Fitting a nanobody to a rhodanese-like domain

How does a binder satisfy a surface that mixes charged side chains, nonpolar patches and exposed backbone? Polar groups need partners to replace the water they lose, while nonpolar groups need a close fit. That is the problem posed by this site on a rhodanese-like domain-containing protein from Bacteroidota.

Target sequence: MDSFFKDFGNIINGITHLSPKEAYQLCLKGAILLDVRLEIMASYKSFDVPEYLHCHHQEISNYFDRLPKNRPIIVADAVGLRSKEVVIFLIDNGFTIIANLAGGITDWEKDGLPMVVDNKQRLTGSCMCQLRAWGKKSN

Starting nanobody sequence: EVQLVESGGGLVQTGDSLRLSCAASGSISSNSRMAWFRQAPGKQRELVARVINPARIFYADFAKVRFTISRDTAKQTVYLQMSSLRPEDTAVYYCAVNRVPGYYWGQGTQVTVSS

Predicted complex (target, then binder):
């Protein structure tokens, strides 16, 4: 059907999974990166790519009709698991040029790929602060 | 809601310069991604340039040398300075800001470059 992702990534159960380096290259060639993490996490650290959109994964079913179905889309989350579920949902709703970011923003950061960081968000709700609150409650 | 209003388009000759402006109404964050796109007749809309802040700017290859994007956060305005215009730059130019989900788009401003 569509060859935009054909020579890239690994295909598992009909879903294309792209490495961060492949995904970045494809974003430079016109793919849209769709970040489905929590807004507070995306506000602190996100992807520095030409075309970037954010929609939390729980809101995708309410807003997917506003996404461009004729454009290549790479879906990303923290580690690549929730974003895979979103890819499946979007395929079921008529998206044909779509892939998952394997390893999410975690592996993107490990690979040293470009990021947008807003240090002002560190003090008001950084990922580390949320993780510490979660751990304290467990004790 | 956010509304975007472009201005500055027009008919010019090859080699001329134009400055496009796009003012946003409504609240947008200083870290939102603002962009210019263009669409020539019969072609897909394509990214020209995107700005977050002065350190985070992207240009399409055709725009790298001849176009400059800038942003005035206080005025919620993004600009596109176009120089050395060519007939192939003829298109409707759209301002955009990313919002959940998708882009908010302006109405577009026509740029026509005669030979």
């Amino acid at each position: 059907m569509d060859s935009f992702f054909k020579d890239f990534g690994n295909i598992i159960n009909g879903i294309t999974h792209l490495s961060p380096k492949e995904a970045y290259q494809l974003c430079l060639k016109g793919a849209i990166l769709l970040d489905v993490r929590l807004e507070i996490m995306a506000s602190y650290k996100s992807f520095d790519v030409p075309e970037y959109l954010h929609c939390h994964h729980q809101e995708i079913s309410n807003y997917f009709d506003r996404l461009p179905k004729n454009r290549p889309i790479i879906v990303a989350d923290a580690v690549g698991l929730r974003s895979k579920e979103v890819v499946i949902f979007l395929i079921d709703n008529g998206f044909t040029i779509i892939a998952n970011l394997a390893g999410g923003i975690t592996d993107w950061e490990k690979d040293g790929l470009p990021m947008v960081v807003d240090n002002k968000q560190r003090l008001t709700g950084s990922c580390m602060c949320q993780l510490r609150a979660w751990g304290k409650k467990s004790n | 809601e956010v509304q975007l209003v472009e201005s500055g388009g027009g008919l010019v000759q090859t080699g001329d310069s134009l400055r496009l402006s796009c003012a946003a109404s409504g609240s947008i964050s200083s870290n939102s991604r603002m962009a210019w796109f263009r669409q020539a007749p019969g072609k897909q809309r394509e990214l020209v340039a995107r700005v977050i802040n002065p350190a985070r700017i992207f240009y399409a290859d055709f725009a790298k040398v001849r176009f400059t994007i800038s942003r005035d956060t206080a005025k919620q305005t993004v600009y596109l300075q176009m120089s050395s215009l060519r007939p192939e730059d003829t298109a409707v130019y759209y301002c955009a800001v990313n919002r959940v989900p998708g882009y908010y788009w302006g109405q577009g401003t026509q740029v026509t470059v005669s030979s």

Every structure here is computed, and every verdict on binding comes from a predicted score for the interface, not from measurement. Residues are numbered sequentially along each chain, without an antibody numbering scheme. Each candidate makes one substitution in the baseline, the best nanobody so far.

1. What does Asn31Tyr do in CDR1, where the asparagine hydrogen-bonds to the target's Asp118? The candidate ranks worse. The tyrosine instead bonds to target Glu39 and packs against Ser43, while binder Pro101 loses touch with target Leu67. The new contacts apparently do not repay the lost ones.

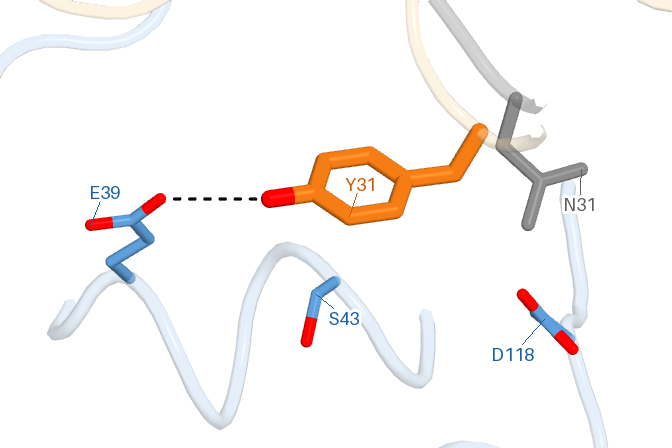
Asn31Tyr near target Glu39, Ser43 and Asp118, with the old side chain gray, the new one orange and target residues blue. Only one of the repeated predictions is pictured each time, with dashes for its possible hydrogen bonds; the description keeps to bonds found in a majority of the models.

2. In CDR2, Phe58 rests against the target's Leu28 and Pro50, so what follows from Phe58Val? It is far superior by the score and becomes the baseline. Valine keeps only the Pro50 contact, and the nanobody shifts. Binder Asn31 gains a hydrogen bond to the target's Val117 backbone, Asn98 gains one to target Gln130, and Arg33 reaches target Val116, while binder Phe37, Ile52 and Val100 each lose a contact. The smaller side chain may allow a better overall seating.

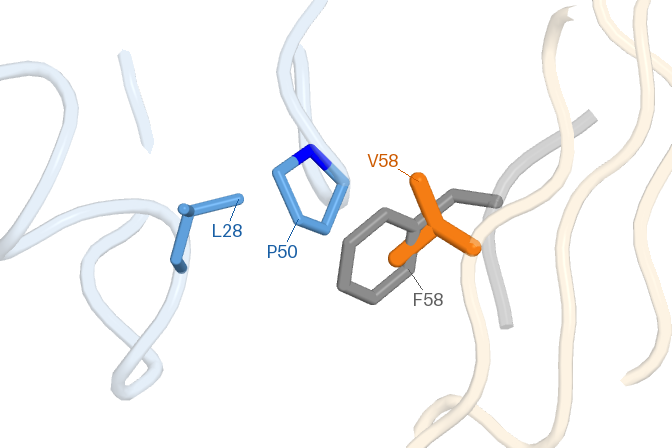
Phe58Val beside target Leu28 and Pro50.

3. How does Tyr103Val fare in CDR3, where the ring lies against the target's Leu53, Gln130 and Trp134? It ranks far worse. No reliable binding arrangement emerges, which suggests that the ring's broad contact helps hold the complex in place.

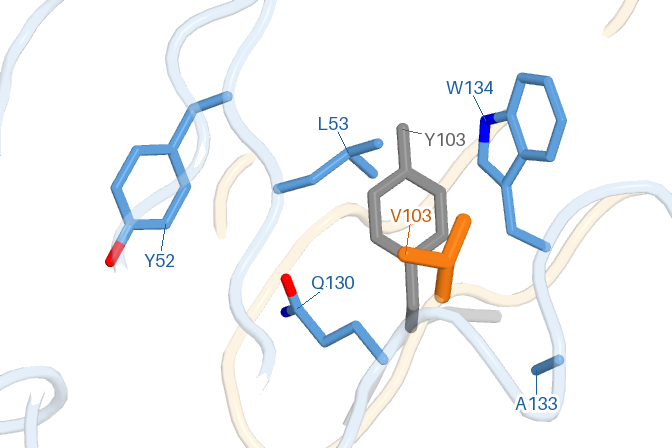
Tyr103Val with target Tyr52, Leu53, Gln130, Ala133 and Trp134.

4. Arg99 in CDR3 only grazes the target's Gln121 and Gln130, so does Arg99Gln matter? The substitution is predicted to be beneficial and joins Val58 in the baseline. Glutamine merely brushes target Arg122 and Gln130, and binder Asn31 now packs against target Asp118. These contacts explain little, though removing a positive charge near Arg122 may help.

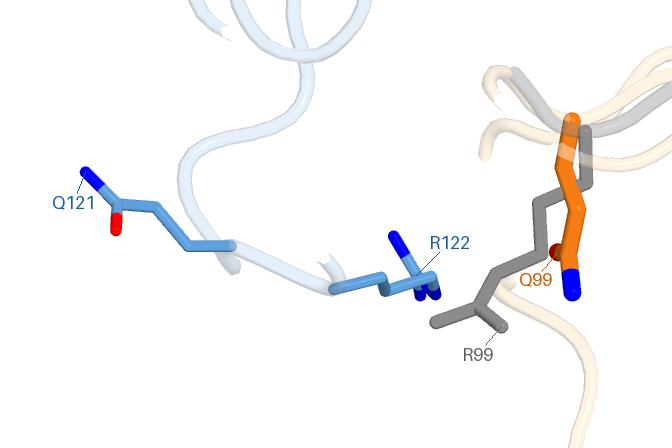
Arg99Gln near target Gln121 and Arg122.

5. What happens when Tyr103Lys puts a flexible, charged chain against the target's Leu53, Gln130 and Trp134? The result is far inferior by the score. Lysine retains only Leu53, probably because a narrow chain cannot cover what a flat ring does.

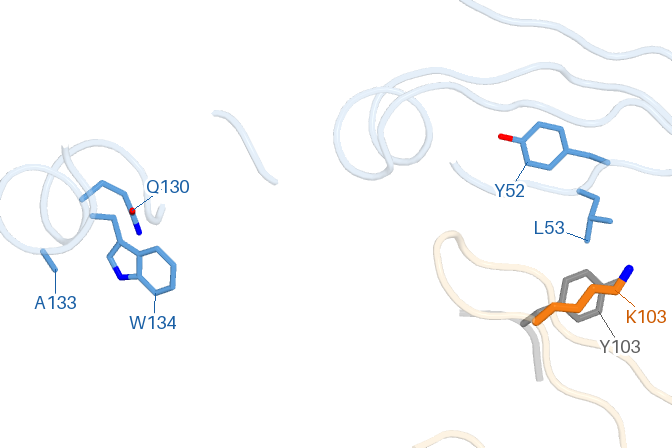
Tyr103Lys with target Leu53, Gln130 and Trp134.

6. Val100 in CDR3 nestles among the target's Glu39, Ala42, Ser43, Tyr52 and His54; how is Val100His received? It is predicted to be strongly deleterious. Histidine keeps three of these neighbors but loses Ala42 and Tyr52. The hollow seems to suit a compact nonpolar group more than a polar ring.

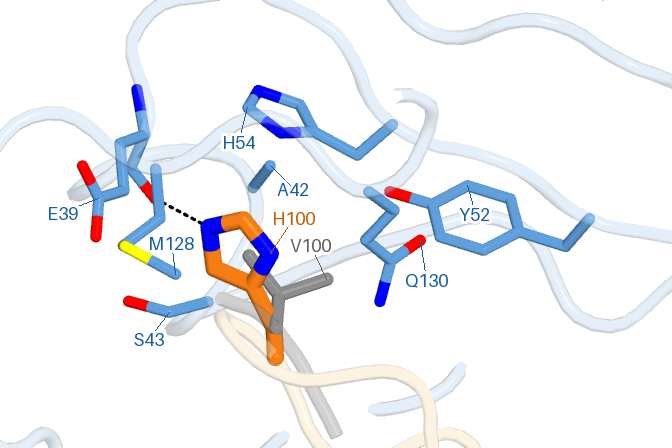
Val100His among target Glu39, Ala42, Ser43, Tyr52 and His54.

7. What comes of Gly102Asp, at a CDR3 position whose backbone hydrogen-bonds to the target's Gln130? The prediction is neutral, and the baseline keeps glycine. Aspartate makes the same bond, presumably because a main-chain contact asks little of the side chain.

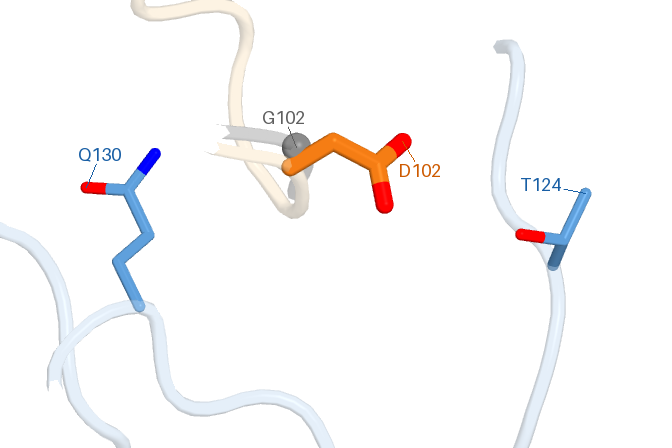
Gly102Asp near target Thr124 and Gln130.

8. With Tyr103Arg, how does a flat guanidinium group compare with the ring on the target's Leu53, Gln130 and Trp134? This candidate ranks far worse. Arginine touches all three, but binder Arg45 and Trp105 lose their hydrogen bonds to the target backbone at Trp134 and Ala133 respectively, and Trp105 comes off the Trp134 side chain's neighborhood. Tyrosine may therefore also help seat the adjacent framework.

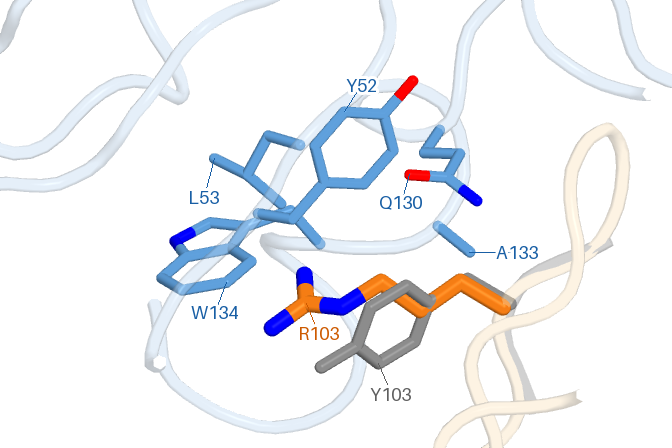
Tyr103Arg with target Leu53, Gln130, Ala133 and Trp134.

9. Gln99 makes only glancing contact with the target's Arg122 and Gln130, so what does Gln99Thr change? It ranks about level, and glutamine stays. A backbone hydrogen bond to target Gln121 appears, while binder Val100 loses contact with target His54. The two may offset each other, and threonine, like glutamine, brings no positive charge.

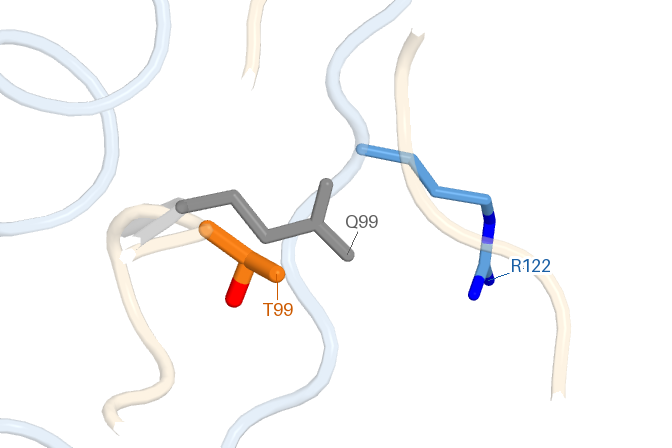
Gln99Thr near target Arg122.

10. What is the effect of Asn98Leu, where the CDR3 amide hydrogen-bonds to the target's Gln130 and the backbone of its Tyr52? It is far inferior by the score. Leucine only skims Tyr52, and binder Arg45, Arg56 and Trp105 lose contacts too. Though similar in size, leucine has no polar side-chain atoms, so it probably cannot bridge these two parts of the target.

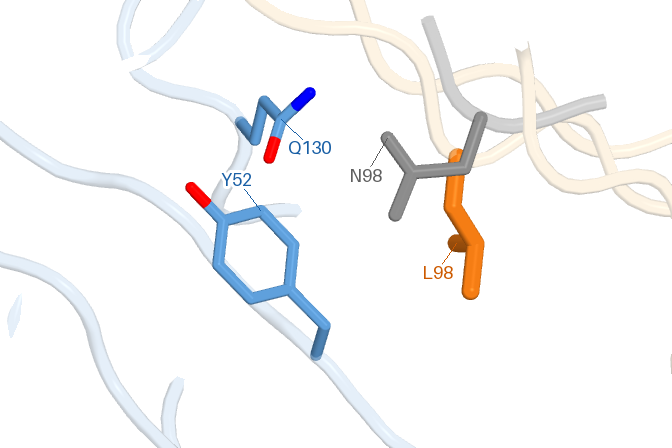
Asn98Leu beside target Tyr52 and Gln130.

11. Arg33 in CDR1 hydrogen-bonds to the target's Ser46 and Phe47 backbone and leans on its Tyr52 and Val116; where does Arg33Met leave the design? It ranks far worse, and the complex cannot be modelled with confidence. Methionine offers a long chain but no hydrogen-bond donors, so packing alone seems insufficient.

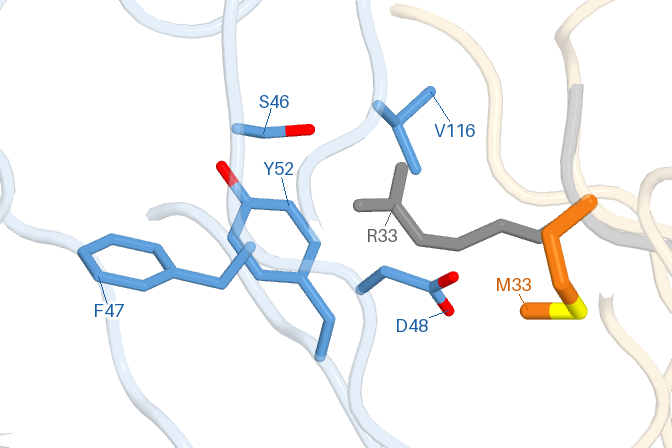
Arg33Met overlaid on the baseline pose, with target Ser46, Phe47, Tyr52 and Val116.

12. How does Arg33Tyr, offering a ring and a hydroxyl, suit the same target residues, Ser46, Phe47, Tyr52 and Val116? The prediction is strongly deleterious, again without a dependable pose. One hydroxyl on a rigid ring probably cannot reproduce arginine's several donors and flexible reach.

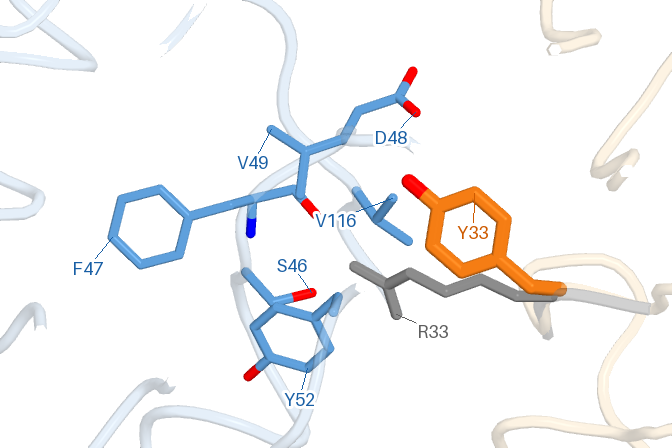
Arg33Tyr overlaid on the baseline pose, with target Ser46, Phe47, Tyr52 and Val116.

13. Now that the baseline carries Gln99, what does Tyr103Val do to the packing on target Leu53, Gln130 and Trp134? It ranks worse, though by a smaller margin than before. This time a pose is obtained, with valine touching only Gln130. It appears too short to span the patch.

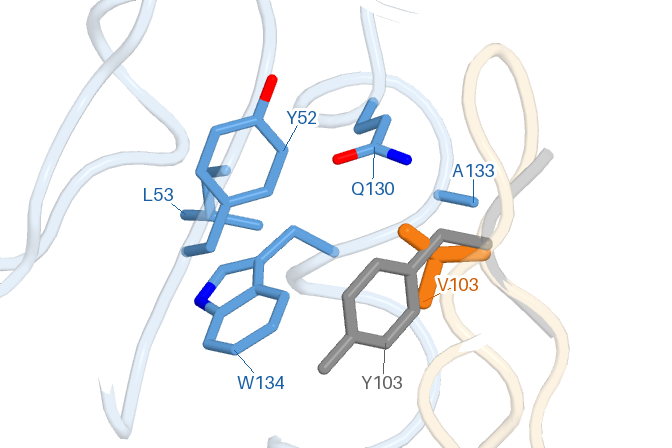
Tyr103Val in the Gln99 background, with target Leu53, Gln130 and Trp134.

14. And what of Tyr103Gln, which offers a neutral amide to the target's Leu53, Gln130 and Trp134 in place of the ring? The score finds it far inferior. Glutamine holds only Leu53, and the nanobody moves. Binder Asn31 and Phe37 gain contacts, but Ser29, Gln44 and Arg45 lose hydrogen bonds. Since uncharged replacements suffer too, the ring's shape is likely what counts.

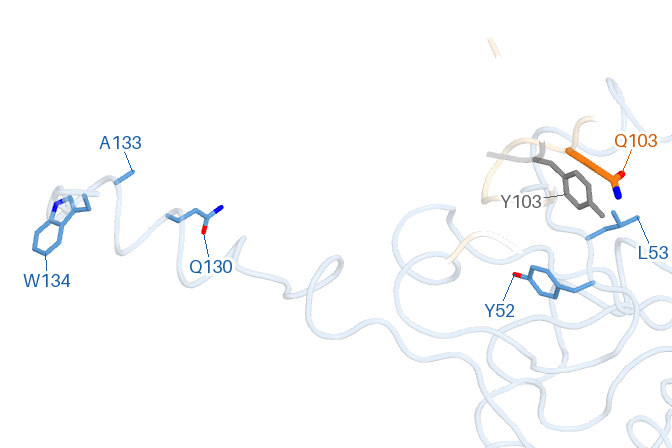
Tyr103Gln with target Leu53, Gln130 and Trp134.

15. Arg56 in CDR2 packs and forms a salt bridge with the target's Asp48 and hydrogen-bonds to its Met115 backbone, so what does Arg56Tyr bring? It is predicted to be strongly deleterious. Tyrosine makes only faint contact with Asp48, and both polar links disappear. An acid and a backbone carbonyl would be expected to prefer a cationic donor.

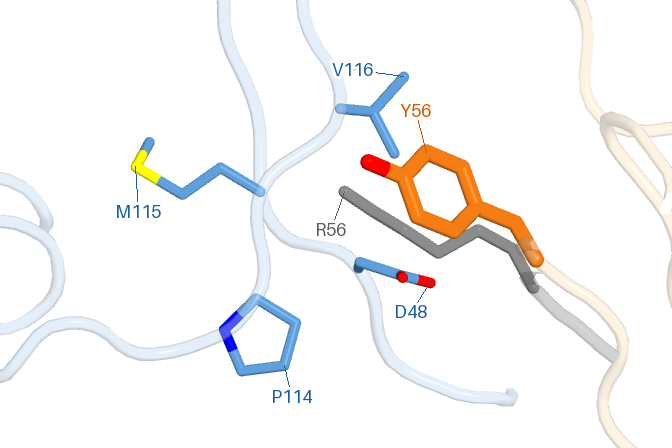
Arg56Tyr near target Asp48 and Met115.

16. How does Arg50Tyr turn out, at a CDR2 residue that also pairs with the target's Asp48 and bonds to its Val49 backbone? The candidate ranks far worse. No trustworthy pose is found, possibly because tyrosine supplies neither the charge nor the geometry for this double grip.

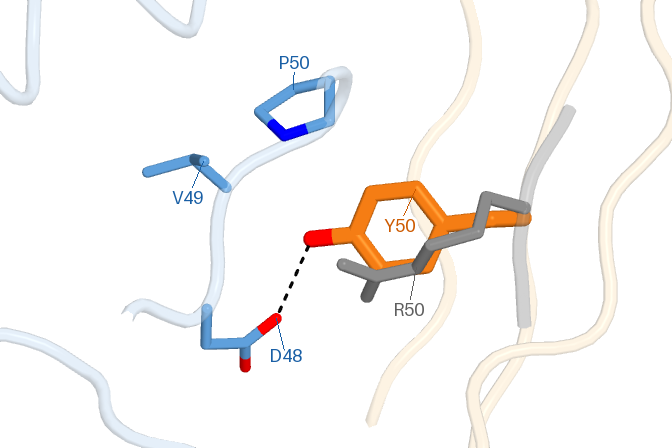
Arg50Tyr near target Asp48, Val49 and Pro50.

17. Arg56Lys keeps the positive charge at the position linking target Asp48 and Met115, so how does it rank? It is inferior by the score, though less so than tyrosine. Lysine preserves the Met115 backbone bond but loses Asp48. Its single ammonium group seems unable to serve both partners.

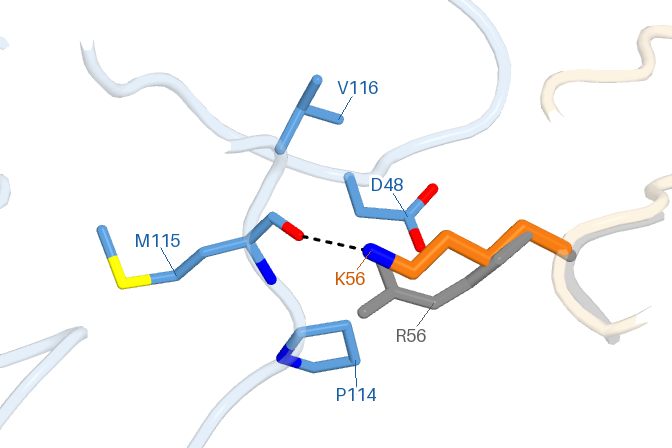
Arg56Lys near target Asp48 and Met115.

18. What does the same exchange, Arg50Lys, do where arginine joins the target's Asp48 and Val49 backbone? It is predicted to be strongly deleterious, and the nanobody's placement becomes uncertain. With lysine and tyrosine both ranking far worse, the guanidinium group's spread of donors probably matters along with its charge.

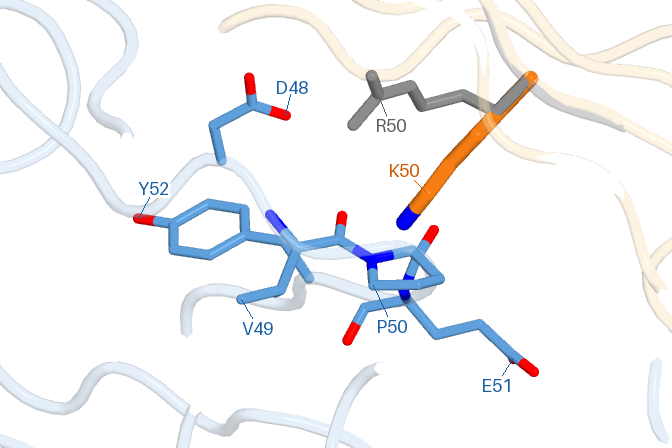
Arg50Lys overlaid on the baseline pose, with target Asp48, Val49 and Pro50.

The best design overall carries Phe58Val and Arg99Gln. It ranks far better than the starting nanobody, and its interface is predicted with confidence.

Final nanobody sequence: EVQLVESGGGLVQTGDSLRLSCAASGSISSNSRMAWFRQAPGKQRELVARVINPARIVYADFAKVRFTISRDTAKQTVYLQMSSLRPEDTAVYYCAVNQVPGYYWGQGTQVTVSS

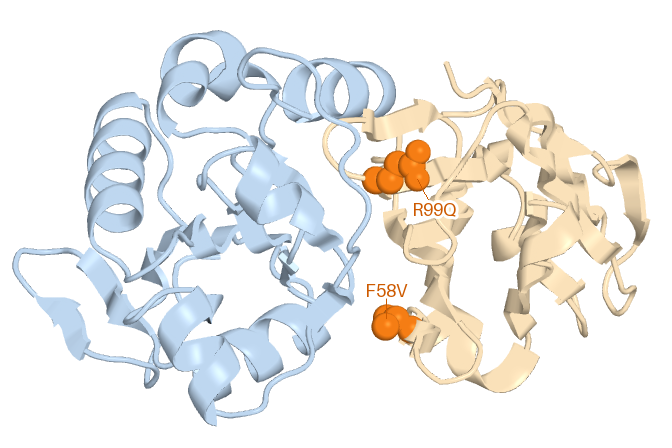
The whole final complex, with the target pale blue, the binder pale orange and the side chains that differ from the start as orange spheres.

So what does this target want from a binder? The predictions favor arginine at binder positions 33, 50 and 56, addressing the target's Ser46, Asp48 and nearby backbone. In CDR3 they favor Asn98 bridging target Tyr52 and Gln130, compact Val100 in its hollow, and the ring of Tyr103 across target Leu53, Gln130 and Trp134. Binder Arg45 and Trp105 add framework contacts around target Trp134, although neither is varied here.

The predictions also prefer valine to phenylalanine at binder position 58, an uncharged polar residue at 99, and asparagine to tyrosine at 31, while 102 tolerates aspartate. They argue against swapping the three arginines, even for lysine at 50 or 56, against a nonpolar residue at 98 or a bulky polar ring at 100, and against giving up the aromatic ring at 103.